# Reading the interface between a minibinder and the Dixin DIX domain

The starting design was a helical minibinder of 83 residues, set against the DIX domain of human Dixin.

Target sequence: CTKVLYFTDRSLTPFMVNIPKRLEEVTLKDFKAAIDREGNHRYHFKALDPEFGTVKEEIFHDDDAIPGWEGKIVAWVEEDH

Starting binder sequence: SREAVIAKVKAFIRKHPDPRKAALMKFQLKKIEEEGLPDEELEALADFLDEFGDDDDAAWDTQFDFLEENKGFTPEVRARILR

Computed backbone of the complex, before any changes:
């Protein structure tokens, strides 16, 4: 299982869910299903970039893999207006 | 329940030597008591403390980074928490 920590625009407290897949197998589609939030959103994920260090990476496509951070998924879920 | 989450936050504040974590939880407690939080957010806070309360790293660092972006705090409160 992969532990997910995600922040929204509306809460100071992050939310936690588990995705029943190994981190390397989790896609944005899996992430969207796990958080089950309606409407349009933008998704940024905490990642380690070999050149720039810790970055926030925006992921757009359902089939894209999610970068991990220290064995977890750490995300910001923003409403897209 | 709201009362159960308040009790958990208070216990965390009493137990924790890290003043930044305690200060953040005191602020959250004040917000709960004065404004209230939706049940979803209360449950998330309880789950966060259960999972990461004694943890020293990525979850807490991320929460502090999020707070530095001005969500929910005045400059004075942020200065006290982040010193």
């Amino acid at each position: 299982c992969t532990k997910v920590l995600y922040f929204t625009d509306r809460s100071l407290t992050p939310f936690m869910v588990n995705i029943p897949k190994r981190l390397e197998e989790v896609t944005l589609k899996d992430f969207k299903a796990a958080i089950d939030r309606e409407g349009n959103h933008r998704y940024h994920f905490k990642a380690l970039d070999p050149e720039f260090g810790t970055v926030k990476e925006e992921i757009f496509h359902d089939d894209d893999a999610i970068p991990g951070w220290e064995g977890k998924i750490v995300a910001w879920v923003e409403e897209d207006h | 329940s709201r009362e159960a989450v308040i009790a958990k936050v208070k216990a965390f504040i009493r137990k924790h030597p890290d003043p930044r974590k305690a200060a953040l939880m005191k602020f959250q407690l004040k917000k709960i008591e004065e404004e209230g939080l939706p049940d979803e957010e209360l449950e998330a806070l309880a789950d966060f403390l259960d999972e990461f309360g004694d943890d020293d790293d990525a979850a807490w660092d991320t929460q502090f980074d999020f707070l530095e972006e001005n969500k929910g705090f005045t400059p004075e409160v942020r200065a006290r928490i982040l010193r």

Every structure and outcome here came from computational prediction, not from measurement.

Binder helix 3 lay along the target's S11 to M16 stretch, where a loop runs into a strand. Its E40 and E51 formed salt bridges with target R37 and K3, respectively. Helix 4 covered target F7, V74 and W76 on the neighboring strands, while helices 2 and 4 both met target L12.

## Design 1: F66Y, L67Y

Each design was built on the best so far, called the template. Here two helix 4 residues became tyrosine: F66, which touched target F7, L12 and W76, and L67, which touched target L12. The design probably ranked worse, and the template stayed. The binder could not be placed reliably, but the new hydroxyls may have suited this greasy patch poorly.

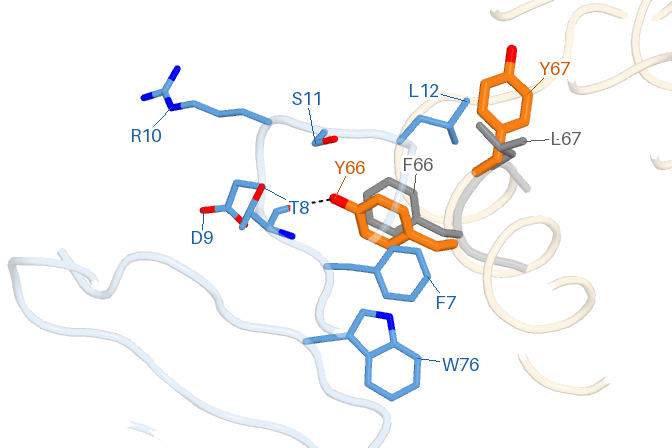
F66Y and L67Y near target F7, L12 and W76, with old side chains gray, new ones orange and target residues blue. Dashes in these pictures mark polar contacts in a single prediction; only those that persist from model to model count as bonds in the text.

## Design 2: E41W, F66W

Tryptophan replaced both E41, on helix 3 beside target S11, and F66, amid target F7, L12 and W76. Computed binding went down. No dependable arrangement emerged, so crowding by the larger rings was only a guess.

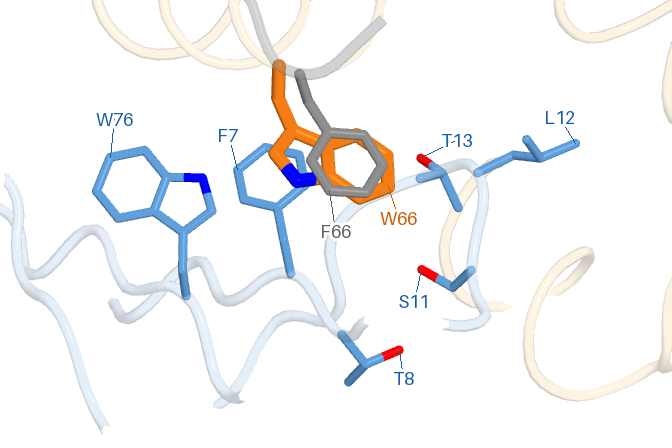
F66W beside target F7, L12 and W76.

## Design 3: A44I, D47A, F66Q

On helix 3, A44 rested on target F15 and D47 grazed target M16. They became isoleucine and alanine, while glutamine replaced the F66 ring. Predicted binding was far weaker, and the binder's position was uncertain. Lost aromatic contact or extra bulk against target F15 could have been responsible.

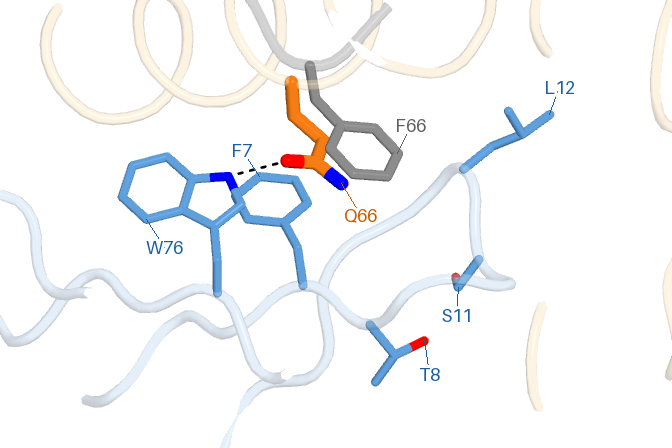
F66Q beside target F7, L12 and W76.

## Design 4: T62Y, D65A

Both changes fell on helix 4. T62 touched target F7 and V74 and hydrogen-bonded to target K46, which binder D65 only brushed. This design was far inferior by the score. There was no trustworthy complex to inspect, though tyrosine may have been too large for the threonine's space.

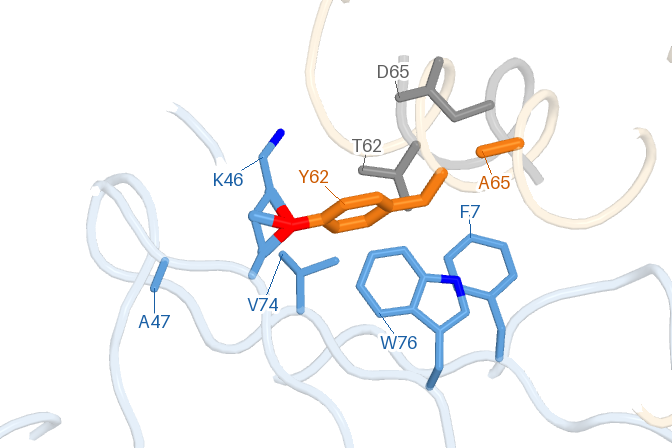
T62Y and D65A near target F7, K46 and V74.

## Design 5: A58S, Q63F, F66H

Three helix 4 positions changed. A58 skimmed target W69 and E70, Q63 touched target F7 and P14 and bonded to the target's L12 backbone, and F66 lay against target F7, L12 and W76. Predicted binding was far stronger, and this became the template.

S58 hydrogen-bonded to target E70, and F63 lay over target T13 and P14. H66 still touched target F7 while hydrogen-bonding to the target's W76 and S11 backbone. Aromatic rings sit well on proline, and histidine combines a flat ring with polar nitrogens, so each plausibly helped, though no change was tested alone.

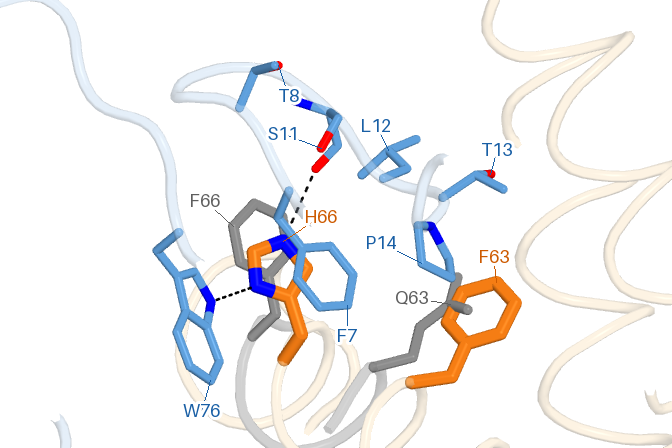
F66H and Q63F among target F7, S11, T13, P14 and W76.

## Design 6: E41Y, A44F, H66F

Tyrosine replaced E41, which touched target S11 and F15 and bonded to the target backbone at L12 and T13. Phenylalanine replaced A44, against target F15, and H66, the partner of target S11 and W76. Computed binding went down sharply. No credible placement was found, but lost hydrogen bonds and crowding along helix 3 were both possible causes.

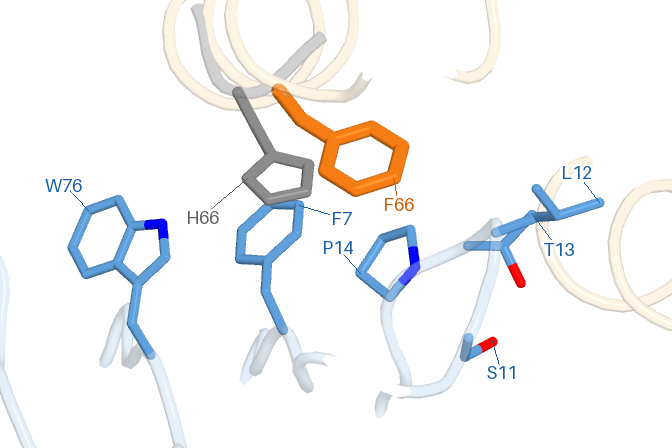
H66F near target F7, S11 and W76.

## Design 7: F63L, H66F

Binder F63, lying on target T13 and P14, became leucine, and H66, bonded to target S11 and W76, reverted to phenylalanine. The design ranked worse. L63 touched target F7 instead, and F66 met target F7 and W76 without hydrogen bonds. Hydrophobic contact alone seemed a poor substitute for the template's pairing.

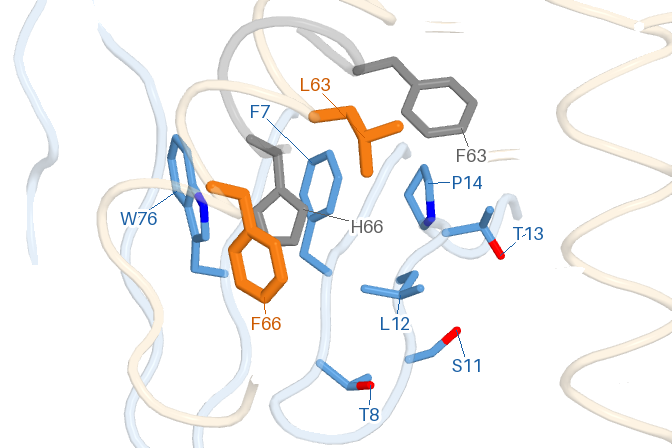
H66F and F63L with target F7, T13, P14 and W76.

## Design 8: D56W, H66I, L67A

The changes reached binder loop residue D56, salt-bridged to target K72; H66, against target F7, S11 and W76; and L67, against target L12. Together they were predicted to be deleterious. W56 touched target K72 and V74 and bonded to target E70, I66 met target F7, L12 and W76, and A67 still reached target L12. These contacts apparently did not repay the lost salt bridge and histidine bonds.

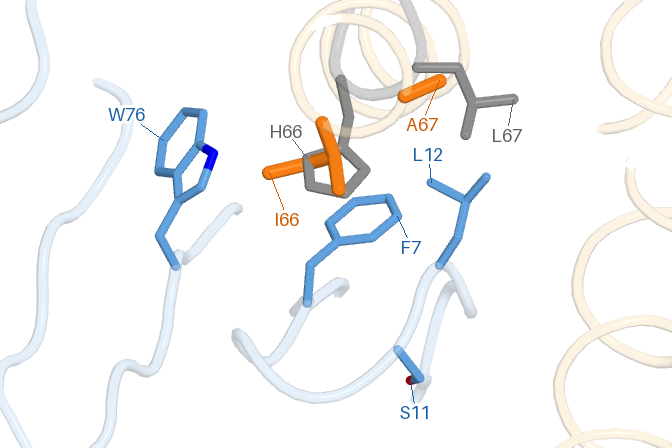
H66I and L67A beside target F7, S11, L12 and W76.

## Design 9: D57P, K71A

At the start of helix 4, D57 had no lasting target contact. Farther along, K71 touched target L12 and bonded to the backbone of target D9. With proline and alanine in their places, the design ranked better and became the template.

P57 stayed clear of the target, A71 kept only the contact with target L12, and binder T62 and H66 newly reached target L5 and L12, respectively. Proline can suit a helix's first turn and may have steadied it, but the contacts did not settle the cause.

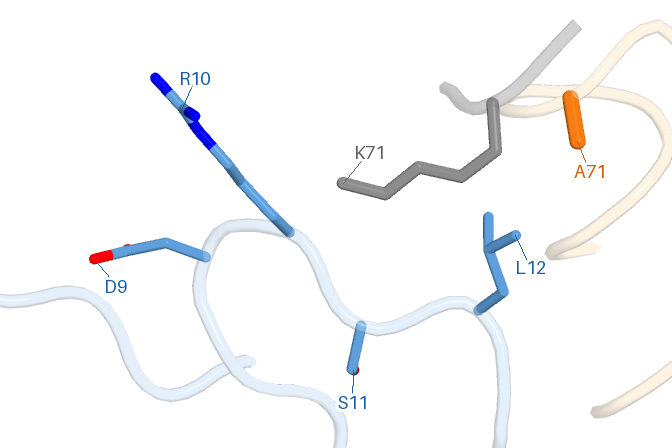
K71A beside target D9, R10, S11 and L12.

## Design 10: K30R, L49I, F63Y

Neither K30 on helix 2 nor L49 on helix 3 engaged the target, whereas F63 covered target T13 and P14. After these three conservative changes, predicted binding was much weaker. Y63 retained only target P14, and binder E41 lost its bond to the target's L12 backbone. The added hydroxyl was a natural suspect, although the other changes could have acted through the binder's fold.

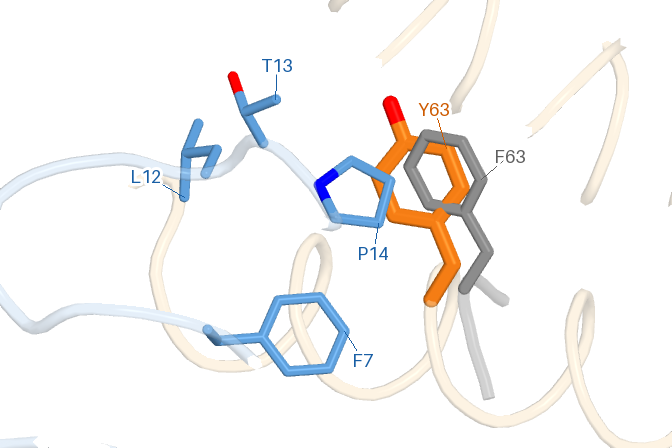
F63Y near target F7, L12, T13 and P14.

## Design 11: H16T, D61E, T62V

Binder H16, in a loop, and D61, on helix 4, had no regular target partners, while T62 touched target L5 and F7. Changing all three gave a design that was superior by the score and became the template.

V62 touched target L5, F7, W69 and V74. Binder E61 and S58 also met target W69, binder E69 gained a salt bridge with target K56, and T16 remained apart. Fuller coverage of the hydrophobic surface around target W69 may have explained the gain.

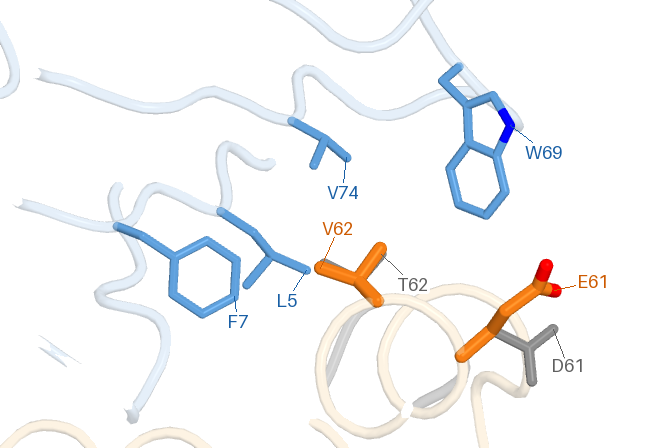
T62V and D61E with target L5, F7, W69 and V74.

## Design 12: E34R, R78E

Charges were reversed at E34 on helix 2 and R78 on helix 5, both outside the interface. The pair was predicted to be neutral and was not kept. Neither new side chain engaged the target, which likely explained the indifference.

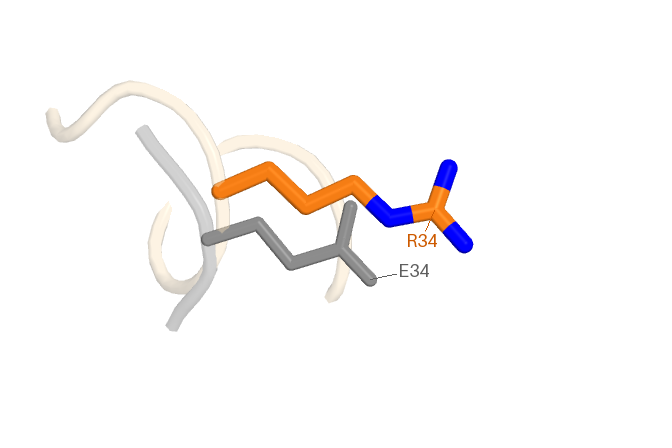
E34R, with no target residue close enough to be drawn.

## Design 13: A44G, S58A, F63M

Glycine replaced A44, against target F15, and methionine replaced F63, against target T13 and P14. Alanine replaced S58, which touched target W69 and E70 and by now bonded to target K72. The design ranked far worse.

G44 merely grazed target P14, A58 lost the hydrogen bond, and M63 kept only target P14. Thinner contact, perhaps with a helix loosened by glycine, was a likely cause.

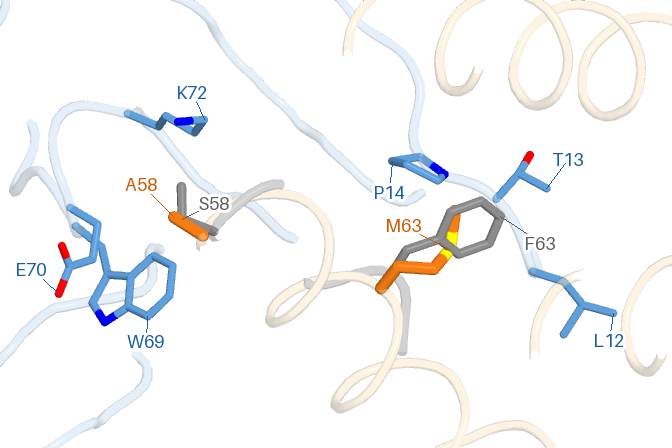
S58A and F63M near target T13, P14, W69, E70 and K72.

## Design 14: K31V, S58A, V62T

Valine replaced K31, on helix 2 against target L12. S58, bonded to target K72, again became alanine, and V62, among target L5, F7, W69 and V74, returned to threonine. Computed binding held about level, and the template stayed.

V31 kept target L12, A58 kept target E70, and T62 kept target F7 and V74. This tolerance suggested that A44G or F63M mattered more than S58A in design 13, and cautioned against crediting valine alone in design 11.

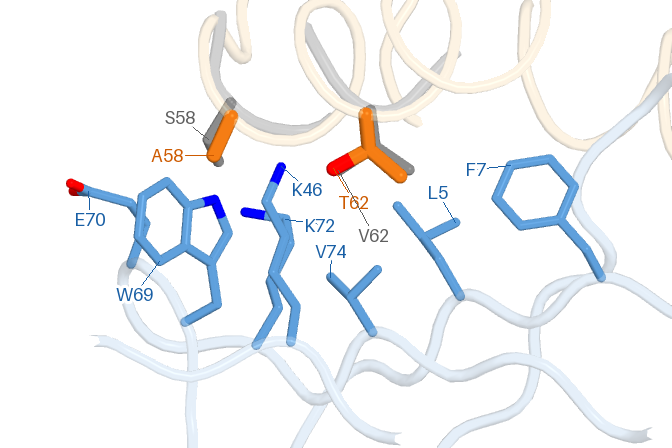
V62T and S58A with target L5, F7, W69, E70 and V74.

## Design 15: V62D, F63W, F64Y

Three consecutive helix 4 residues changed: V62 on the hydrophobic patch around target F7, F63 on target T13 and P14, and F64, which lacked a target partner. Predicted binding was weaker.

D62 gained a salt bridge with target K46 but kept only target F7 from the patch. W63 touched target F7 and P14 and bonded to the target's L12 backbone, while Y64 stayed apart. Placing a charge against nonpolar surface may have cost more than the new bonds returned.

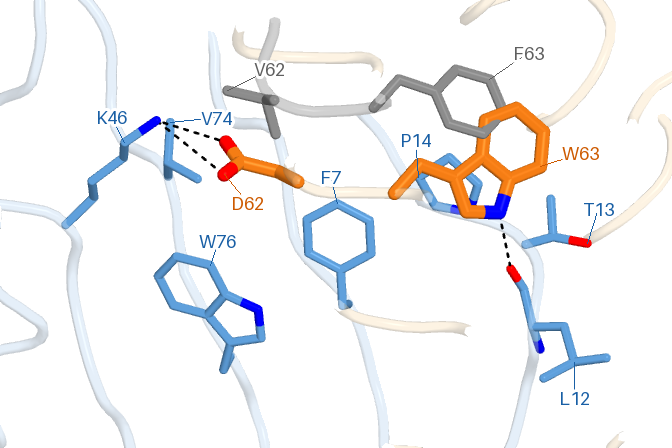
V62D and F63W near target F7, L12, P14 and K46.

## Design 16: V5I, K31V, L45F

V5 on helix 1 lay outside the interface, K31 touched target L12, and L45 on helix 3 touched target T13. With all three changed, the design ranked about the same and was not adopted. I5 stayed apart, V31 only brushed target L12, and F45 still met target T13, suggesting room for a larger hydrophobic side chain there.

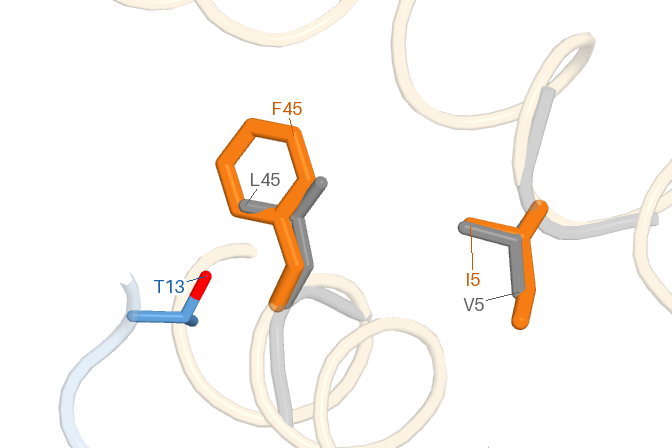
L45F and V5I, with target T13.

## Design 17: A44I, L45N, S58I

Isoleucine replaced A44, on target F15, and S58, beside target W69, E70 and K72. Asparagine replaced L45, on target T13. The combination was predicted to be strongly deleterious.

I44 touched target T13 and F15, N45 bonded to target T13, and I58 kept only target E70. Binder E40 lost both target F15 and its salt bridge with target R37, hinting that bulk at position 44 had displaced helix 3.

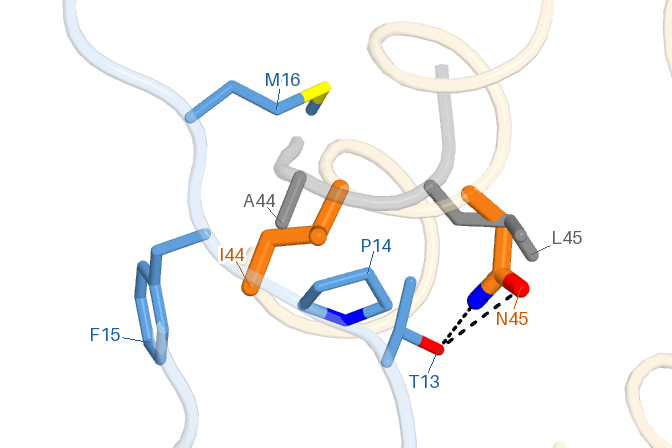
A44I and L45N beside target T13, P14, F15 and M16.

## The best design and what the target wants

Design 11 was the best overall and ranked far better than the start, with a confidently predicted interface. It carried H16T, D57P, A58S, D61E, T62V, Q63F, F66H and K71A.

Final binder sequence: SREAVIAKVKAFIRKTPDPRKAALMKFQLKKIEEEGLPDEELEALADFLDEFGDDDPSAWEVFFDHLEENAGFTPEVRARILR

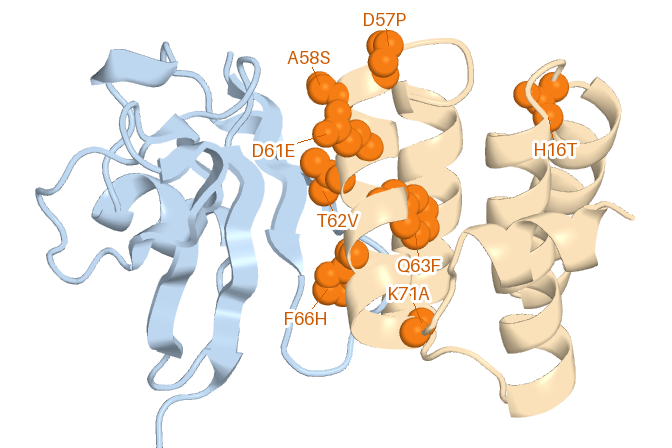
The final complex, with the target pale blue, the binder pale orange and side chains that differ from the start as orange spheres.

Because changes always came in groups, preferences at single positions remained inferences. On helix 4, the predictions favored histidine at 66, bonding to target S11 and W76, and phenylalanine at 63, over target T13 and P14. They also favored a compact, uncharged valine or threonine at 62 against target F7 and V74, a small residue at 58, and proline at 57 together with alanine at 71.

On helix 3, they favored alanine at 44 against target F15, a hydrophobic residue at 45, and glutamate at 41 bonding to the target's loop backbone. Binder E40, E51, D56 and E69 complemented target R37, K3, K72 and K56, respectively.

The predictions disfavored designs that enlarged or removed the side chain at 44, put an aromatic ring at 41, placed bulk or charge at 62, or replaced F63 or H66, even when the replacements made new contacts.